Side-chain replacements in a minibinder against human dynactin subunit 5

The starting design is a 67-residue minibinder whose three helices and connecting loops sit mainly against the C-terminal region of its target, human dynactin subunit 5. All structures and effects on binding described here are computational predictions, with nothing measured.

Target sequence: MELGELLYNKSEYIETASGNKVSRQSVLCGSQNIVLNGKTIVMNDCIIRGDLANVRVGRHCVVKSRSVIRPPFKKFSKGVAFFPLHIGDHVFIEEDCVVNAAQIGSYVHVGKNCVIGRRCVLKDCCKILDNTVLPPETVVPPFTVFSGCPGLFSGELPECTQELMIDVTKSYYQKFLPLTQV

Starting design: SMSDKEFLELLAFFGNAGLETINKVKRRYQALQKELAKSSDPEERADLKRQIRRLKMVIDFFEAARQ

Structure prediction before any mutation:
Amino acid sequence: MELGELLYNKSEYIETASGNKVSRQSVLCGSQNIVLNGKTIVMNDCIIRGDLANVRVGRHCVVKSRSVIRPPFKKFSKGVAFFPLHIGDHVFIEEDCVVNAAQIGSYVHVGKNCVIGRRCVLKDCCKILDNTVLPPETVVPPFTVFSGCPGLFSGELPECTQELMIDVTKSYYQKFLPLTQV
Amino acid sequence: SMSDKEFLELLAFFGNAGLETINKVKRRYQALQKELAKSSDPEERADLKRQIRRLKMVIDFFEAARQ
């Protein structure tokens, strides 16, 4: 990924003490149940449904524009329960995704326009290609690539994926800079 | 099942890897070459060759990017 400076309007972002940068155009429902662990970027028009269940997002994550982070439900004979949603560190989620997973590990890249179905589990160091639809309860093993609709195994990632994801997410954060005159 | 072209496209997302990361990959690459030199099991050798080939592609991609 070639990254020049990524300039943002400082007045349009909330900057927390731990270094998170959250667009004021994003909607954090039930914000008391949403934890961003630091240096995480949430871009314009994202929706995080902390009103449904707890949502945790690790450090150095990127959630690009219009993506939805929604805790999943499961139906039981006596009703519906919502599961907490946990996202690890150094996770990069591209634009226009719907993340209905129970768990996303660390060092994960989710491509554009993906649907991550209810209670999916994405293990560390996996990648979901653009335009993928994962059915409910899909488990994506570490170091695998899933693609298509329905999303299926389509390749392997190199064993250095952790280091590569750390580099790209740190670089993205470092290059995401405020405009000085806003 | 992933072609070489598809694999290189995946690497493009990462852009420029840091020097520390590239050096770690080179050390792993060299370690696997030594394991291959010691191996006599055909299945182990085939797996090592596959891993070595993919690490070489990673190294070459990022060295070309670093110019």

Binder F13, F14 and F62 cover a largely hydrophobic patch around target L164, M165 and V168. Binder G18 and T21 hydrogen-bond to target D167, while binder R28 and R50 form salt bridges with target E159 and E156. This design is the first baseline, and a mutant takes over that role only by outranking it.

The first mutant changes A to Q at position 12 and F to S at position 13. Both original residues make backbone hydrogen bonds to target M1, and F13 also contacts target F92, H109, M165 and V168. Relative to the baseline, predicted binding deteriorates sharply. No reliable pose emerges, possibly because serine leaves the hydrophobic patch uncovered.

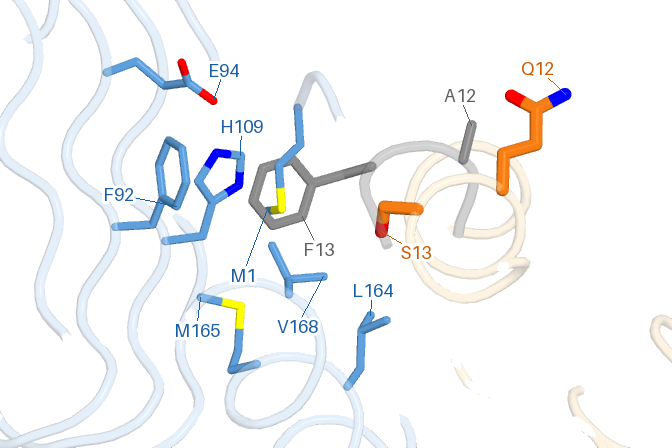
F13S and A12Q near target M1, F92 and H109, with old side chains gray, new ones orange and target residues blue. Here and below, any dashes link polar atoms that lie close in one sampled model; the discussion ignores those that don't recur across predictions.

Next come L to E at position 10, which rests against target K127, and K to I at position 24, which grazes target E163. In short, binding is likely much worse. The binder cannot be placed with confidence, perhaps through loss of leucine packing or of a positive charge near an acidic surface.

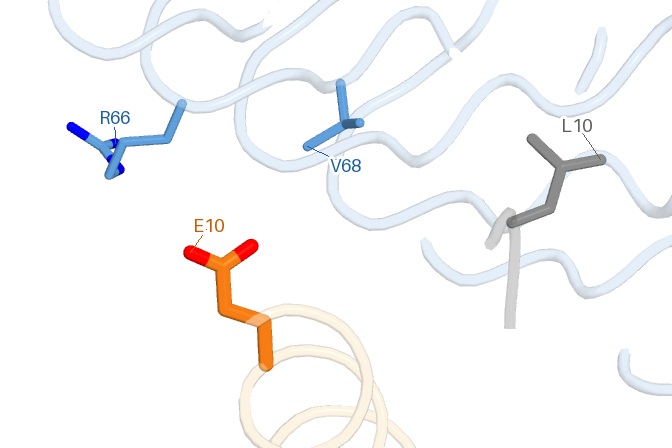
L10E with target R66 and V68, the old binder laid onto the new pose.

A to E at position 12 and G to S at position 18 alter residues whose backbones bond to target M1 and D167, respectively. Against the baseline, modelled binding is stronger. Both bonds persist, and S18 adds a side-chain hydrogen bond to target D167, a plausible but unisolated source of the gain. Both replacements enter the baseline.

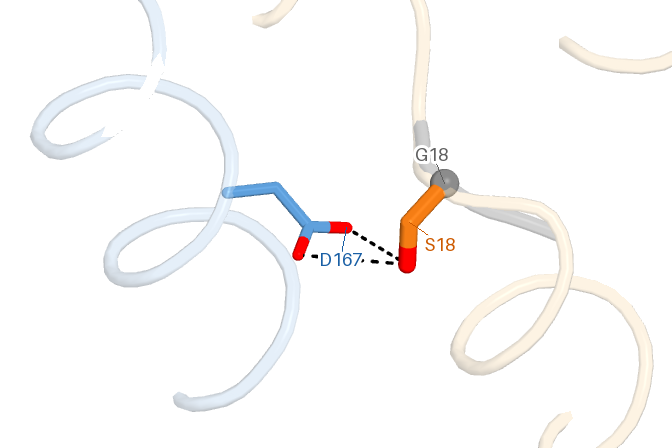
G18S beside target D167.

S to Y at position 1, which skims target F153, accompanies E to Y at position 12, backbone-bonded to target M1. The pair is predicted to lower affinity. Y12 keeps its bond and Y1 meets target E156, while binder M2 leaves target G155. These small shifts do not clearly explain the decline.

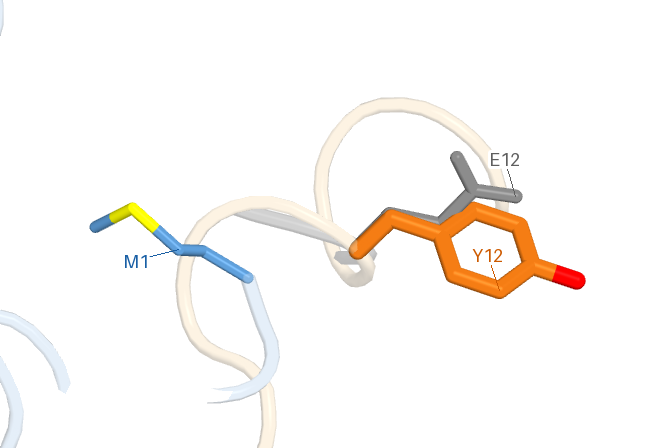
E12Y beside target M1.

Another mutant changes N to F at position 16, marginally touching target M1, and L to E at position 19, which has no stable contact. Computed binding deteriorates. F16 lies against target L3 and D167, but binder F14 loses target V168, suggesting that the new ring may disturb existing loop packing.

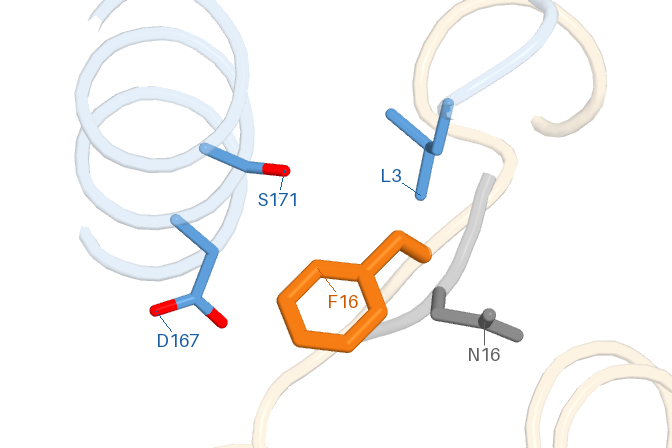
N16F with target L3, D167 and S171.

F to N at position 13 and F to M at position 62 replace the rings lying on the target's F92 region and L164, respectively. The likely result is much worse binding. No dependable pose is found, and asparagine, small and polar like serine, may suit the hydrophobic patch poorly.

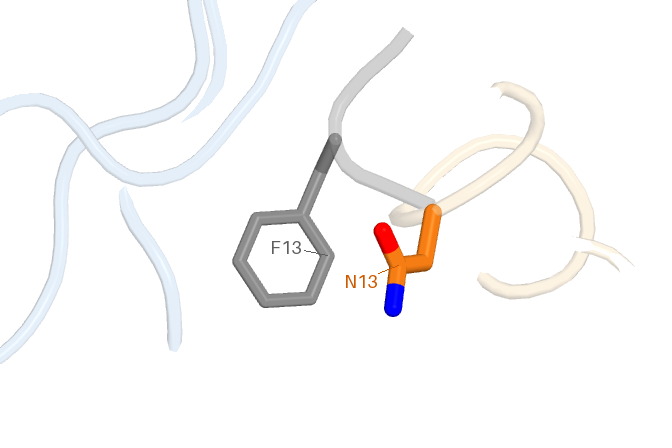
F13N, the old binder laid onto the new pose, with no target residue near enough to draw.

The same two rings next undergo F to M at position 13 and F to L at position 62. Versus the baseline, predicted binding is about equivalent. M13 retains target H109 and L62 retains target L164, although the backbone bonds to target M1 disappear. Nonpolar side chains apparently can stand in for these aromatics.

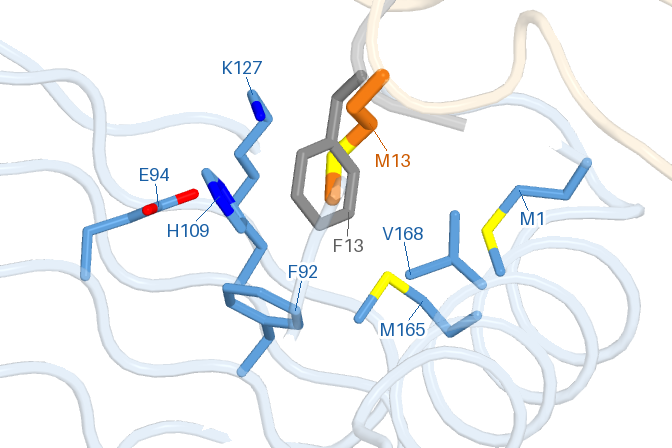
F13M among target M1, F92, H109 and M165.

A to W at position 17 alters a residue brushing target L164 and D167, and S to R at position 18 one hydrogen-bonded to D167. Together they lower expected affinity greatly. The pose becomes uncertain, plausibly because two bulky side chains cannot fit where the loop approaches the target helix.

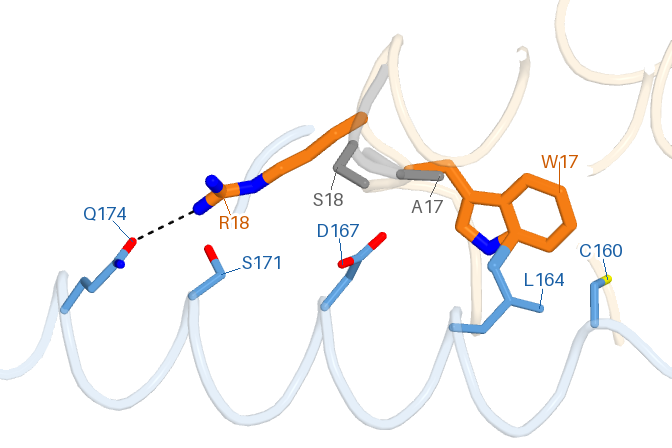
S18R and A17W near target L164, D167 and S171.

T to N at position 21 is paired with L to H at position 55. The threonine contacts target E163 and hydrogen-bonds to D167, while the leucine just reaches target E159. Modelled binding deteriorates relative to the baseline. H55 meets target E159 and C160, but N21 touches target D167 without the hydrogen bond, which may be the costlier change.

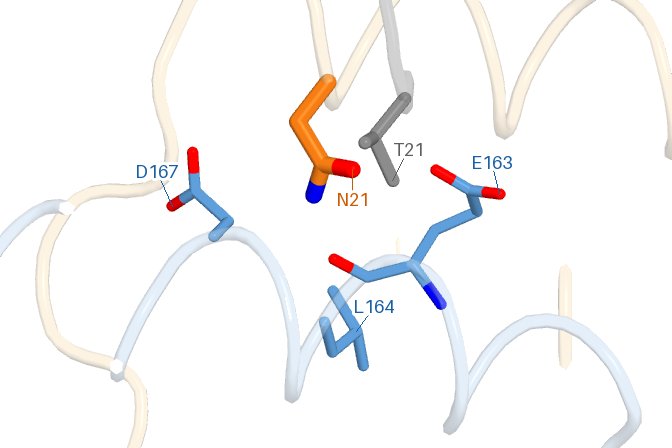
T21N with target E163, L164 and D167.

F to P at position 13, on the hydrophobic patch, comes with N to G at position 16, at the fringe of target M1. In brief, binding is likely worse. P13 only grazes the target, and the backbone bonds to target M1 vanish. Reduced packing and a more flexible loop may both contribute.

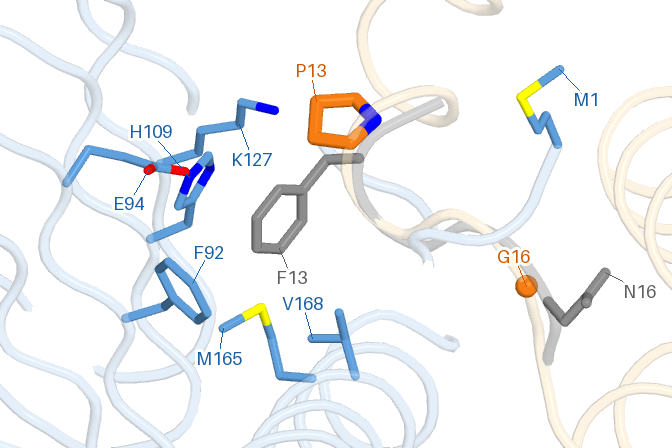
F13P and N16G near target M1, H109, K127 and V168.

F to E at position 13 and F to W at position 14 replace neighbouring rings that share target M165 and V168. Against the baseline, computed binding is slightly weaker. E13 forms a salt bridge with target K127 but approaches the acidic target E94 and D130. W14 keeps the old packing and hydrogen-bonds to target H109, so gains may nearly offset repulsion.

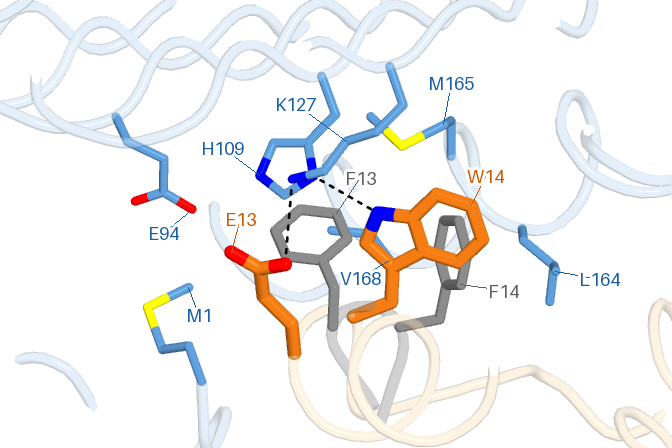
F13E and F14W among target E94, H109, K127 and M165.

R to H at position 28 affects a salt bridge to target E159, and L to R at position 55 a faint contact with that same glutamate. Predicted affinity stays essentially unchanged. H28 hydrogen-bonds to target E159 while R55 takes over the salt bridge, probably compensating for the lost charge.

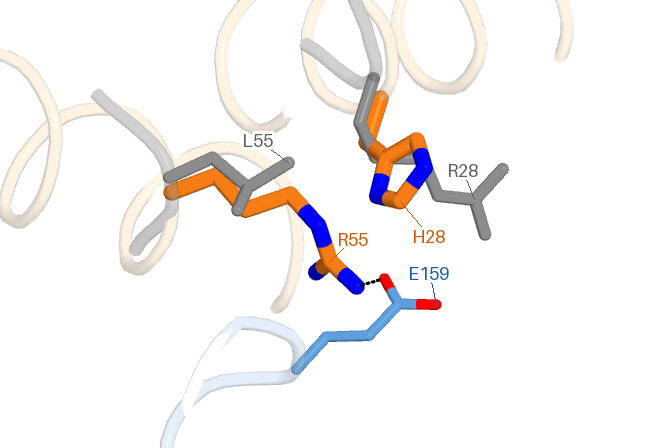
R28H and L55R around target E159.

L to R at position 32 and R to H at position 54 involve residues without stable target contacts. Predicted binding improves on the baseline. R32 forms a salt bridge with target E159, binder R28 gains packing against target C160 and E163, and H54 merely skims target E156 and P158. Better charge pairing is the likely reason, and both replacements are carried forward.

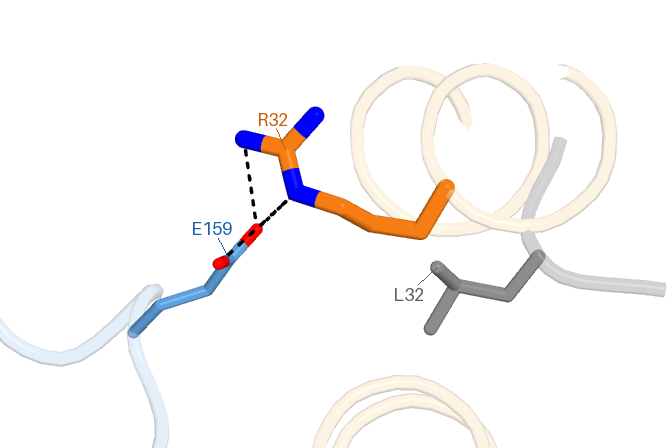
L32R beside target E159.

Q to R at position 51, which hydrogen-bonds to the backbone of target E159, accompanies M to R at position 57, which has no lasting contact. The likely outcome is no change in binding. R51 makes a salt bridge with target E159 and R57 stays free, apparently an even trade of polar interactions.

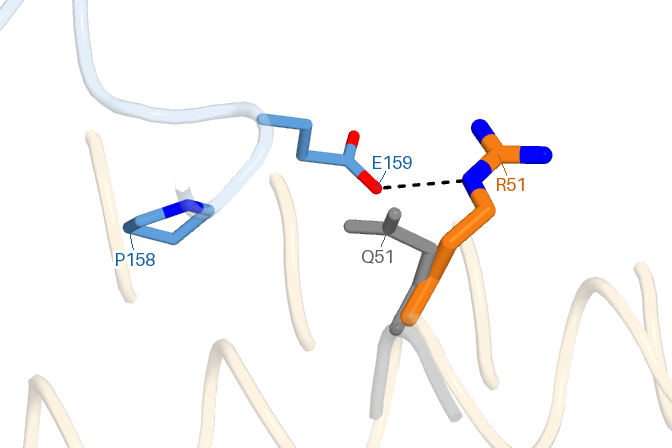
Q51R with target P158 and E159.

F to P at position 13 is now combined with R to H at position 28. In this baseline, F13 contacts target F92, H109, M165 and V168, and R28 forms salt bridges with target E159 and E163. Modelled binding is far weaker. P13 contacts only target M1, and H28 offers hydrogen bonds in place of both bridges, a loss that may matter more without an added R55.

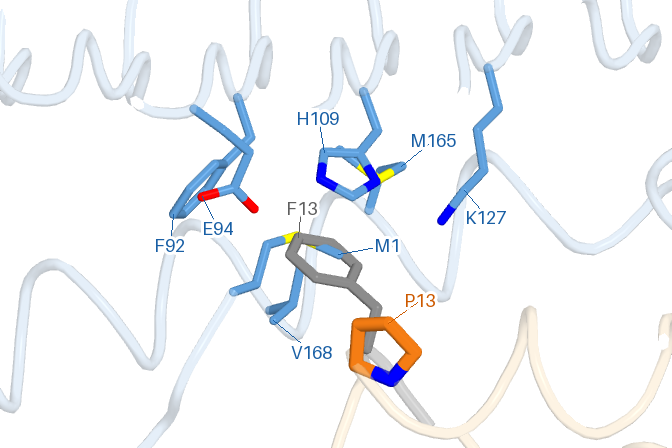
F13P near target M1, F92, H109 and V168.

F to P at position 13, removing the same ring contacts, is also paired with Q to R at position 51, bonded to the backbone of target E159. This combination raises predicted affinity. P13 rests on target M1 and R51 forms a salt bridge with target E159. Neither replacement brought a gain in its earlier pairings, and the contacts do not explain the difference. Both join the baseline.

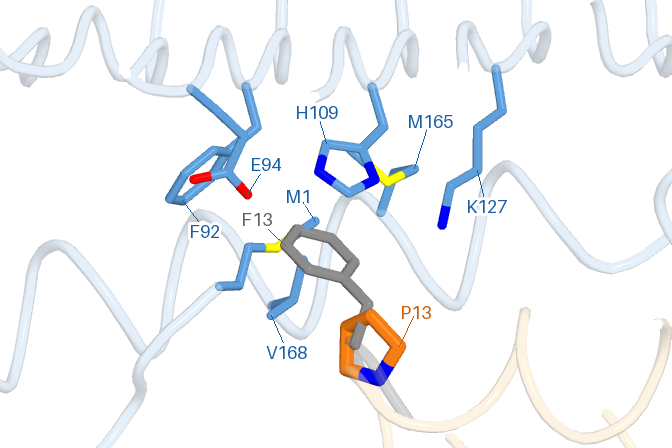
F13P with target M1, F92, H109 and M165.

T to H at position 21 changes a residue that contacts target E163 and hydrogen-bonds to D167, and L to G at position 55 one that now lies against target E159 and C160. Computed binding deteriorates severely. No trustworthy pose remains; histidine may crowd the interface, while glycine removes packing and may destabilize its helix.

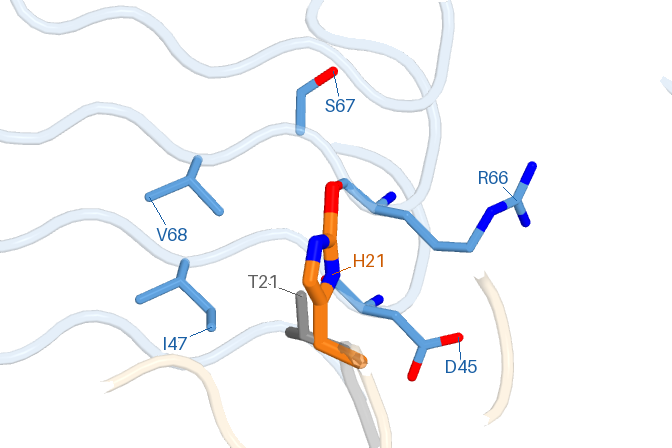
T21H with target D45, I47 and R66, the old binder laid onto the new pose.

E to R at position 6, which lacks a regular partner, accompanies L to I at position 10, which contacts target K127 and V145. In short, binding is likely unchanged. I10 keeps both contacts, as befits a conservative replacement, and R6 only brushes target L129 and S147.

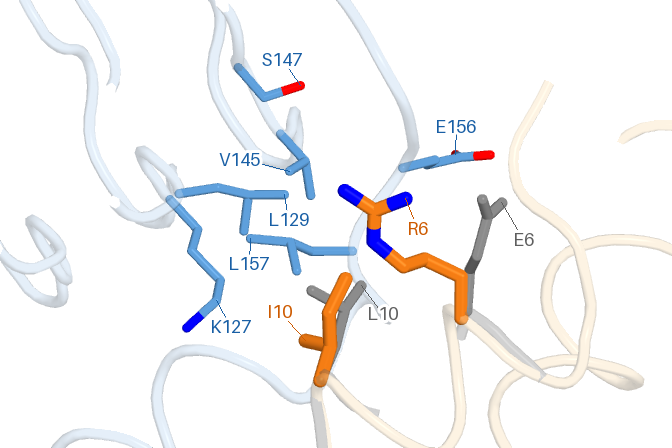
L10I and E6R near target K127, L129, V145 and S147.

The best design overall carries A12E, F13P, G18S, L32R, Q51R and R54H, and it is predicted to bind far better than the start.

Final design: SMSDKEFLELLEPFGNASLETINKVKRRYQARQKELAKSSDPEERADLKRRIRHLKMVIDFFEAARQ

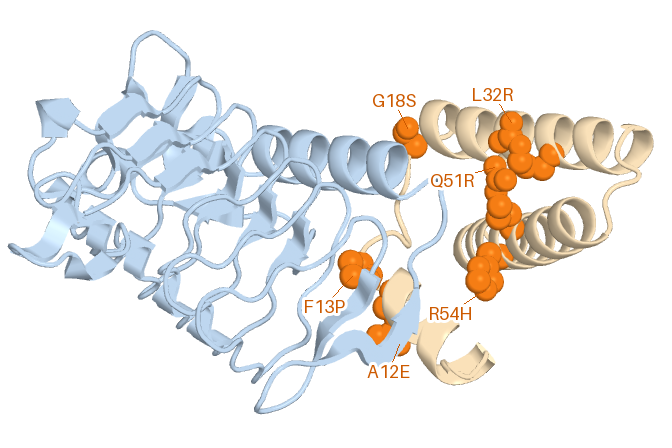
The final complex, with the target pale blue, the binder pale orange and side chains that differ from the start as orange spheres.

The predictions favor a binder that combines hydrophobic packing with positive charge. Nonpolar binder residues F14 and F62 cover the target helix around L164, binder F7, L55 and V58 meet the target loop from P158 to C160, and leucine or isoleucine suits position 10. Arginines at positions 28, 32, 50 and 51 face the target's acidic E156, E159 and E163. Small hydroxyl side chains at positions 18 and 21 supply hydrogen bonds to target D167.

Because the replacements come in pairs, individual preferences remain inferences. The predictions disfavor bulk at positions 17, 18 and 21, glutamate at position 10, glycine at position 55 and uncompensated loss of R28. Position 13 depends on context: phenylalanine, methionine or proline can serve in suitable company, whereas small polar serine and asparagine are best avoided.